The target was the bacterial large ribosomal subunit protein uL29.

Target sequence: MKAKELIELTTAEIEQKLAQYKEELFNLRFQSATGQLENPARLRQVRKDIARCKTVLRERELGIERRKQG

Starting antibody Fv, with heavy and light chains each numbered sequentially: VH: EVQLQQSGTVLARPGASVKMSCEASGYDFTDLWSHWVKQRPGQGLEWIGAIMPGKGGASYIQKFKGKAKLTAVTSTTSVYMELSSLTNEDSAVYYCTLTDDDETLNYWGQGTLVTVSA VL: EIVLTQSPVTLSVTPGDSVSLSCRASRDVESYLHWFQQTSHESPRLLIKYASKSMSGIPSRFSGSGSGTDFTLSINSVETEDFGMYFCQQDDTGLDTFGGGTKLEIK

The predicted pose of the binder on its target:
Amino acid sequence: MKAKELIELTTAEIEQKLAQYKEELFNLRFQSATGQLENPARLRQVRKDIARCKTVLRERELGIERRKQG
Amino acid sequence: EVQLQQSGTVLARPGASVKMSCEASGYDFTDLWSHWVKQRPGQGLEWIGAIMPGKGGASYIQKFKGKAKLTAVTSTTSVYMELSSLTNEDSAVYYCTLTDDDETLNYWGQGTLVTVSA
Amino acid sequence: EIVLTQSPVTLSVTPGDSVSLSCRASRDVESYLHWFQQTSHESPRLLIKYASKSMSGIPSRFSGSGSGTDFTLSINSVETEDFGMYFCQQDDTGLDTFGGGTKLEIK
């Protein structure tokens, strides 16, 4: 999910997305451990999506409001 | 404060098995990967594998498949590693380590020394 | 299995010298490369995560750089407490590996 899409979500919605991504990451790592992972690119993408969620949540906690490309 | 307390030194004979423990305190580890690392005297670190206690799934590097077995008991916040068919090549310090919120190996136990001798 | 090759194997330096330690991955690991310090009789300590992000409490003389296959840990003005072993680690695909290590020792 792109950063633009995340900034339009509420904090609660982003927290829900973050929890969903963390569950997906766990399942992908488990698939890797059992030799069932067919798409390593998805594992990298989920790690990046988690990082984006954490960045937005931290910015809101610090009171930083992200402006559109400004 | 996260603390990882590992079980004490093991003296073993070739061909035996050993089971060592790592107990986490100050942190809920069920959704975190617990990793295990081997270090022979005067040598580098070798990653053995990892386990997610809540799901029970474990991964191992190829060298340790069949040698090491990871299990977890969530009620006591403990992870165990069993080494089988011991040889002198298994004489080492074994560390447990736990990922932090950024998925990095930030928390380390003190190590368990295993000495295999005839 | 991703192989991490660290060089040099040993660096002998005088306190105050600046050094660079190399880690090369056998394939592209993006920025999923981390650096650890291990001094005598202690467990490893995470210094740098994700190639270049310093852990809290790590002296500013430590810095990391690189991406893909070539990574560097730099120590500006080595202090006596810095002597010991340094390891790189990758966690790109769920099967981690460590480099063989670089020993930083007093000349």

All structures and binding outcomes below were predicted by computer, and none was measured.

Due to the swaps light E30R and light D92Y, the predicted interaction was severely undermined. In the starting design, light E30 in CDR-L1 formed salt bridges with target R44 and K48, and light D92 in CDR-L3 paired with R44. The mutant could not be placed reliably on the target. Removing acids and adding a positive charge beside this basic patch was the likely cause, and the starting sequence remained the working design.

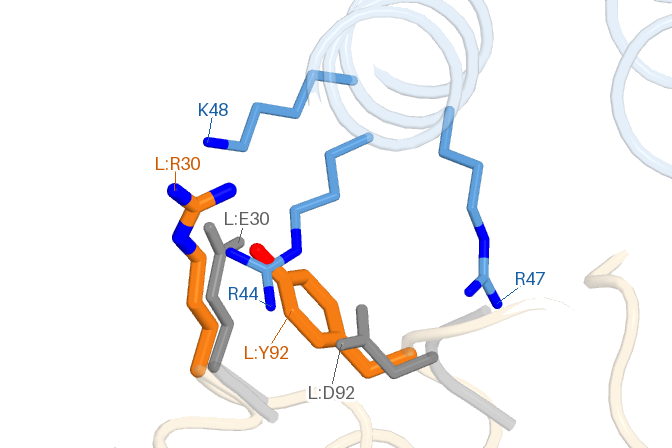
Light D92Y and E30R overlaid on the earlier pose near target R44, R47 and K48, with old side chains gray, new ones orange and target residues blue. In every panel, a dashed line is a polar contact in that particular model; the description keeps to bonds found in a majority of the models.

Light D91N left the antibody an about equally good predicted binder. The CDR-L3 aspartate had made a salt bridge and a backbone hydrogen bond with target R47. Asparagine kept only the hydrogen bond and added another to target R29. Heavy E103 and light D92 formed new salt bridges with R47, which may have compensated. The swap was not kept.

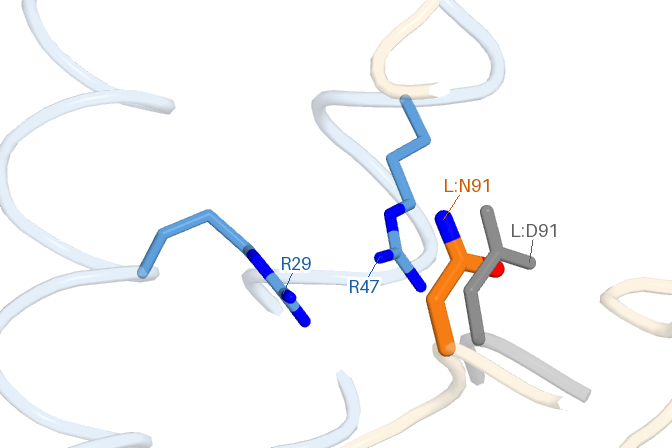
Light D91N with target R29 and R47.

When heavy D101R, light D28G and light D92I were tried together, modelled binding dropped sharply. Heavy D101 in CDR-H3 and light D28 in CDR-L1 had made backbone hydrogen bonds to target K54 and R44, respectively, and light D92 had paired with R44. No reliable pose emerged. The shift toward positive charge probably suited the basic surface poorly, though no single swap could be blamed, and all were discarded.

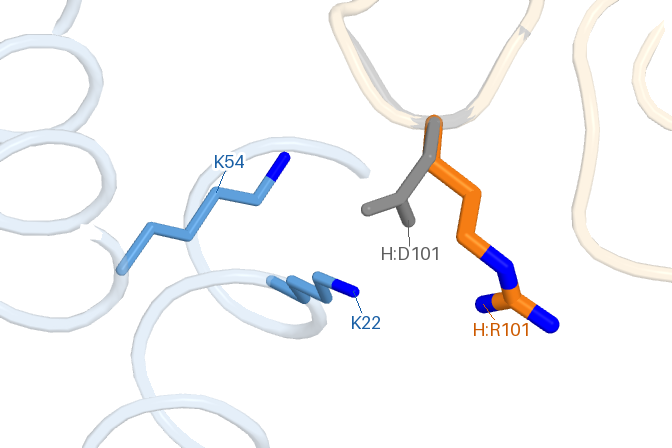
Heavy D101R overlaid on the earlier pose, with target K22 and K54.

Carrying heavy M52Y, light V29L and light E30D, the binder was predicted to attach more firmly. Heavy Y52 in CDR-H2 lay against target F26, as methionine had, and light residue 29 still only grazed target R44. The shorter light D30 kept the salt bridge to target K48 but lost the one to R44, while heavy D31 gained one to target K22. Aromatic contact with F26 may have helped, but the contributions could not be separated. This mutant became the working design.

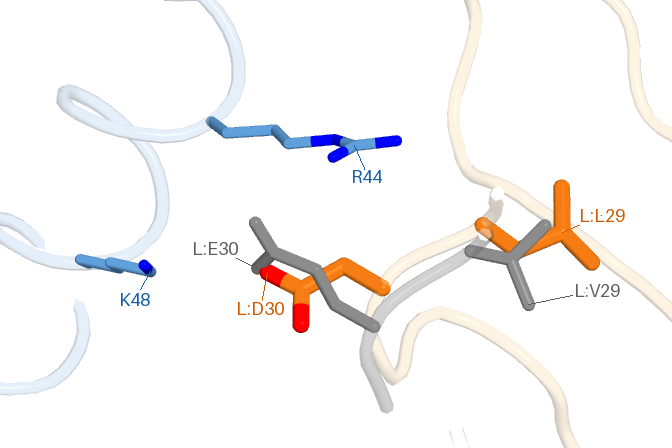
Light E30D and V29L with target R44 and K48.

Heavy S59P with light Y32I probably left the antibody binding less tightly. Proline made new contact with target R29 and F30, where serine had only skimmed target A33. In CDR-L1, however, tyrosine had rested against both target R44 and R47, and isoleucine reached only R44. Heavy D101 also lost its hydrogen bond to target K54. The loss of a flat ring, well suited to arginine side chains, may have outweighed the new contacts. Neither swap was retained.

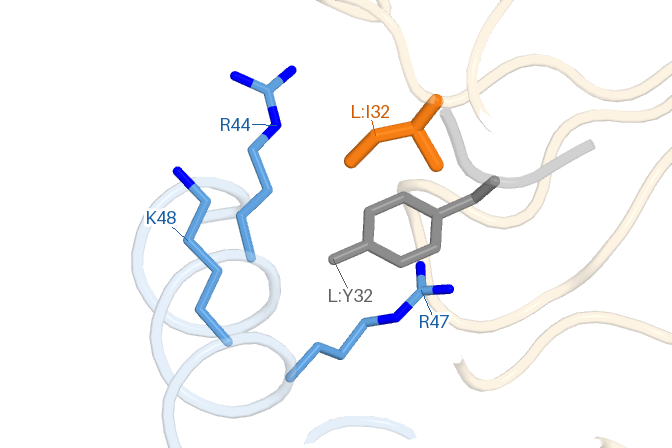
Light Y32I with target R44, R47 and K48.

Due to heavy K55L, heavy E103Q and light L29N, the modelled interaction was weakened. Heavy L55 in CDR-H2 still touched target F26 but could not keep the lysine's salt bridge to target E23. Heavy Q103 in CDR-H3 exchanged a salt bridge with target R29 for uncharged contacts with R47, and light N29 stayed peripheral. Light D30 also lost its pairing with target K48. These lost charge pairs plausibly outweighed gains elsewhere, and the working design was unchanged.

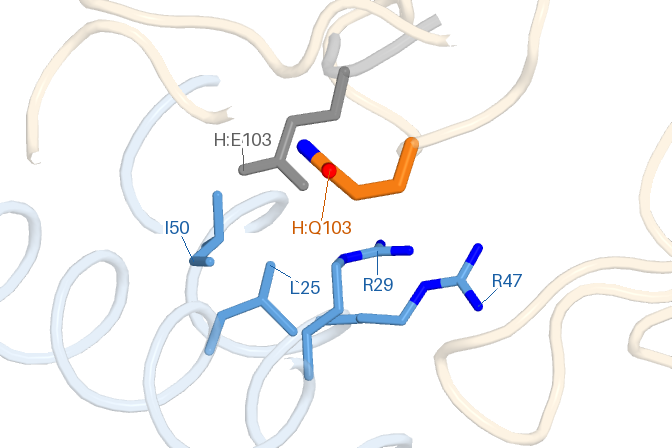
Heavy E103Q with target L25, R29, R47 and I50.

Heavy D101Y left the antibody a predicted binder of about equal strength. Tyrosine preserved the backbone hydrogen bond to target K54 and also lay against that lysine. The position evidently did not need an acid, but the added contact brought no clear benefit, and the swap was set aside.

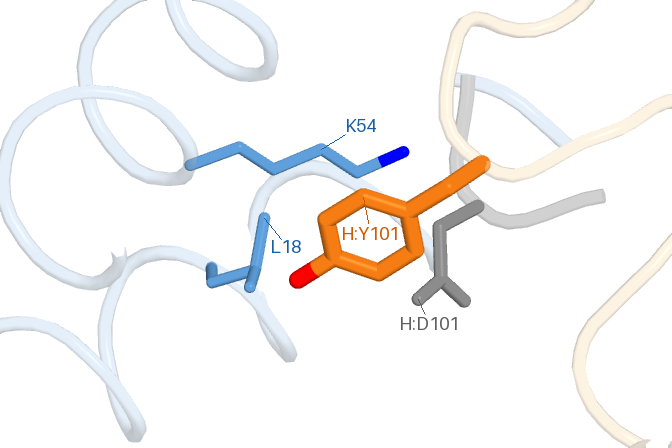
Heavy D101Y with target L18 and K54.

When light Y32D was tried alone, computed binding fell steeply. The ring that had rested on target R44 and R47 was gone, and the mutant had no dependable pose. An acid might seem suited to these arginines, but this result, like the earlier isoleucine mutant, suggested that the position needed a broad aromatic surface. Tyrosine stayed in the working design.

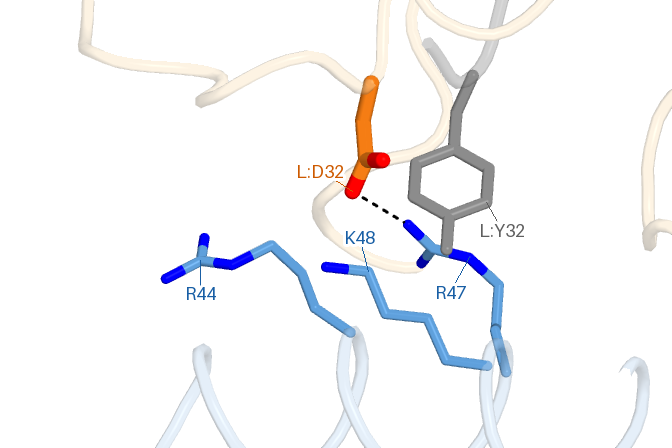
Light Y32D with target R44, R47 and K48.

Carrying heavy D101Y, heavy T104D and light Y32F, the binder was expected to hold the target more firmly. Light F32 kept the ring against target R44 and R47 and also reached K48. Heavy Y101 lost the hydrogen bond to target K54, and neither it nor heavy residue 104 made a lasting contact. Nearby, heavy D100 gained a salt bridge to K54 and heavy D102 met target A51, while heavy E103 lost its pairing with target R29. Better ring contact or a resettled CDR-H3 could have explained the gain. All three swaps entered the working design.

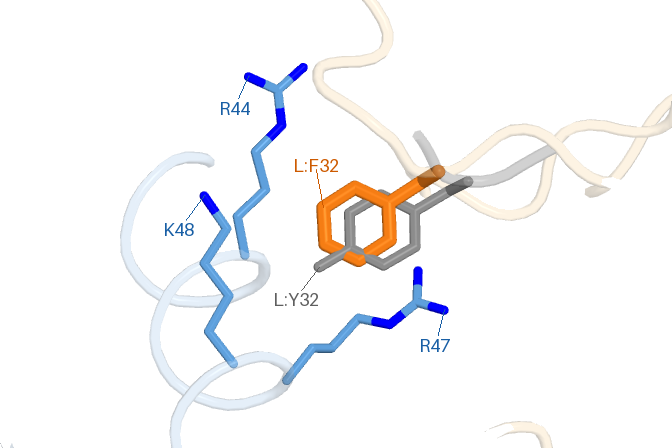
Light Y32F with target R44, R47 and K48.

Light L29Y with light D92N probably left the antibody binding far less tightly. Light L29 had only brushed target R44, whereas light D92 had formed a salt bridge with it. The mutant could not be placed with confidence and was discarded. Every mutant lacking light D92 had now fared very poorly, which implicated its charge, although crowding by light Y29 could not be excluded.

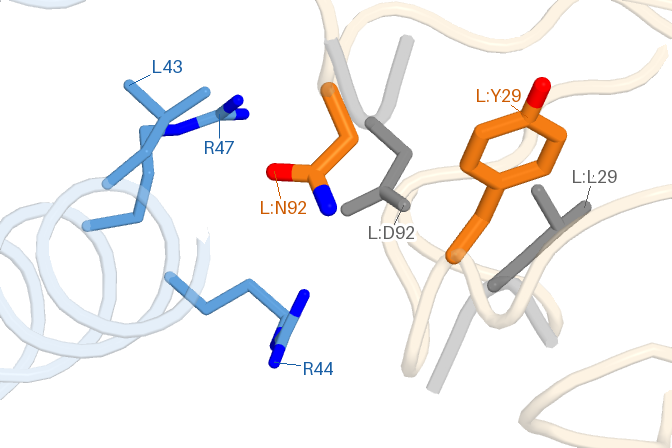
Light D92N and L29Y with target L43, R44 and R47.

With the reversion light L29V, the predicted interaction was essentially undisturbed. Both side chains made only glancing contact with target R44, suggesting that leucine had contributed little to the earlier gain. The working design kept leucine.

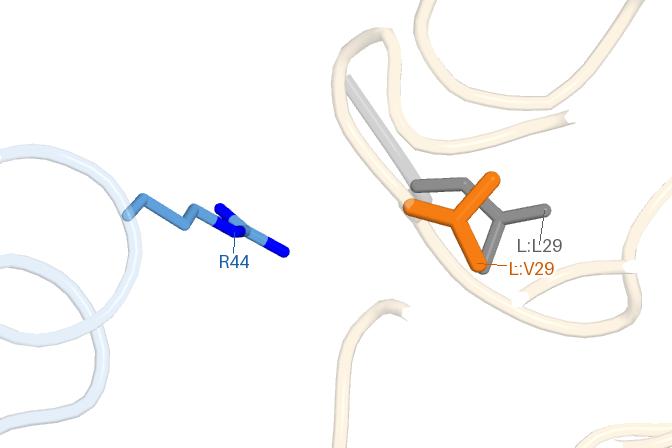
Light L29V with target R44.

Light Y50R and light K53Q, both in CDR-L2, left the antibody a stronger predicted binder. Light Y50 had scarcely reached target R47, whereas arginine lay against it and hydrogen-bonded to its backbone, despite the proximity of like charges. Light residue 53 made no lasting contact in either form, though losing lysine may have offset the added charge. Heavy Y101 also settled against target K22, L25 and I50. These new contacts plausibly accounted for the gain, and both swaps were carried forward.

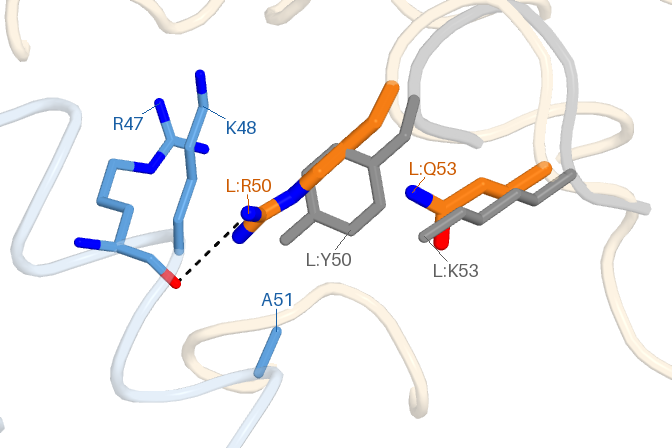
Light Y50R and K53Q with target R47, K48 and A51.

When heavy Y52E and heavy D104M were tried, modelled binding dropped markedly and the antibody took a different pose. Heavy residue 52 left target F26 and hydrogen-bonded to target S32, while heavy residue 104 lost its marginal contact with target K54. Methionine and tyrosine had both sat against F26, so a charged glutamate was probably a poor partner for that ring. Neither swap was kept.

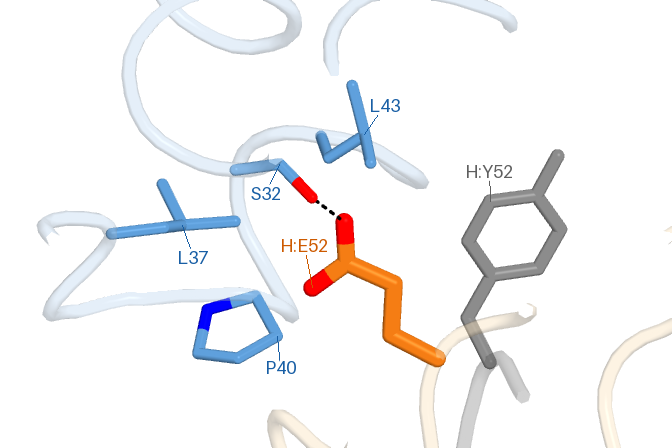
Heavy Y52E, with the old binder overlaid on the new pose near target S32, L37, P40 and L43.

Carrying heavy Y101W, the binder was predicted to attach more firmly. Tryptophan kept the tyrosine's contacts with target K22, L25 and I50 and extended to F26. As this was the only swap, the gain could be assigned to it, probably because the larger ring covered more of this mostly nonpolar patch. The mutant became the working design.

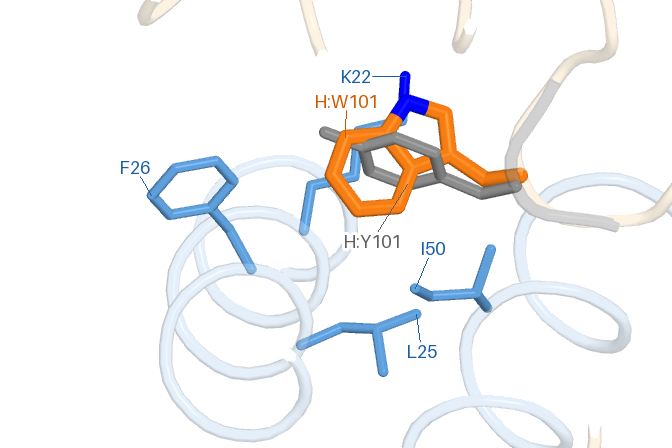
Heavy Y101W with target K22, L25, F26 and I50.

Heavy K55H, light F32Q and light L95I probably left the antibody binding much less tightly. Heavy H55 stayed against target F26 but reduced the salt bridge with E23 to a hydrogen bond. Light Q32 only grazed target R47, where phenylalanine had covered R44, R47 and K48. Light I95 touched target A33 as leucine had. Heavy E103 and light R50 also lost their polar links to R47. Loss of the ring at light 32 fitted earlier results but was not isolated here, and the mutant was discarded.

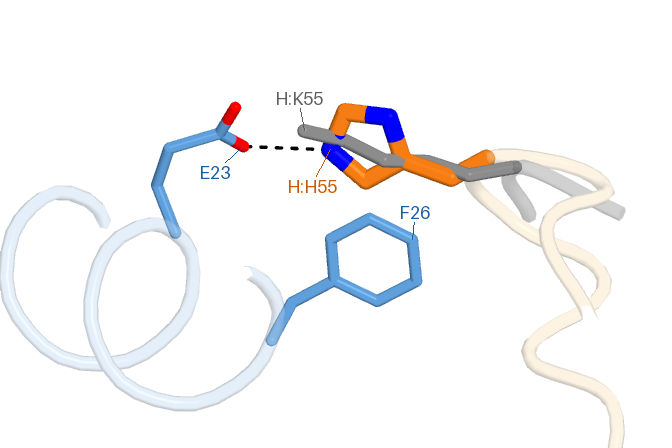
Heavy K55H with target E23 and F26.

The best design overall was the heavy Y101W mutant, which had a confidently modelled interface and was predicted to bind far better than the start. It carried heavy M52Y, D101W and T104D, and light V29L, E30D, Y32F, Y50R and K53Q.

Final sequence: VH: EVQLQQSGTVLARPGASVKMSCEASGYDFTDLWSHWVKQRPGQGLEWIGAIYPGKGGASYIQKFKGKAKLTAVTSTTSVYMELSSLTNEDSAVYYCTLTDWDEDLNYWGQGTLVTVSA VL: EIVLTQSPVTLSVTPGDSVSLSCRASRDLDSFLHWFQQTSHESPRLLIKRASQSMSGIPSRFSGSGSGTDFTLSINSVETEDFGMYFCQQDDTGLDTFGGGTKLEIK

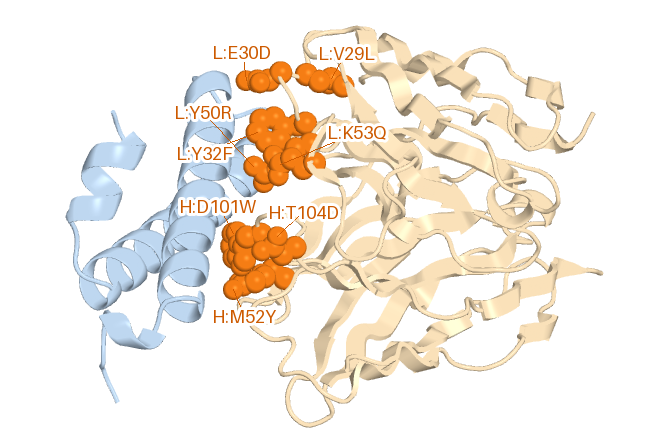
The final complex, with the target pale blue, the binder pale orange and side chains that differ from the start as orange spheres.

Overall, the predictions favored acids facing the target's helical, basic surface: heavy D31 at K22, heavy D100 and D102 at K54, heavy E103 and light D91 at R47, light D30 at K48, and light D92 at R44. Light 91 tolerated asparagine. Light D92 appeared more important, although it was never swapped alone. Basic side chains were accommodated where they had a specific partner, with heavy K55 meeting target E23 and light R50 reaching the backbone of target R47.

The predictions also favored well-placed aromatic rings. Heavy W33 and Y52 lay against target F26, tryptophan was the best residue tried at heavy 101 for the patch around target L25, F26 and I50, and light 32 did best with phenylalanine or tyrosine against target R44 and R47. Light 29 accepted valine or leucine equally. The clearest change to avoid was removing the ring at light 32, even for an acid. On evidence from combined swaps, the predictions also disfavored replacing light D92 or heavy K55, placing arginine at light 30 or heavy 101, and putting an acid at heavy 52.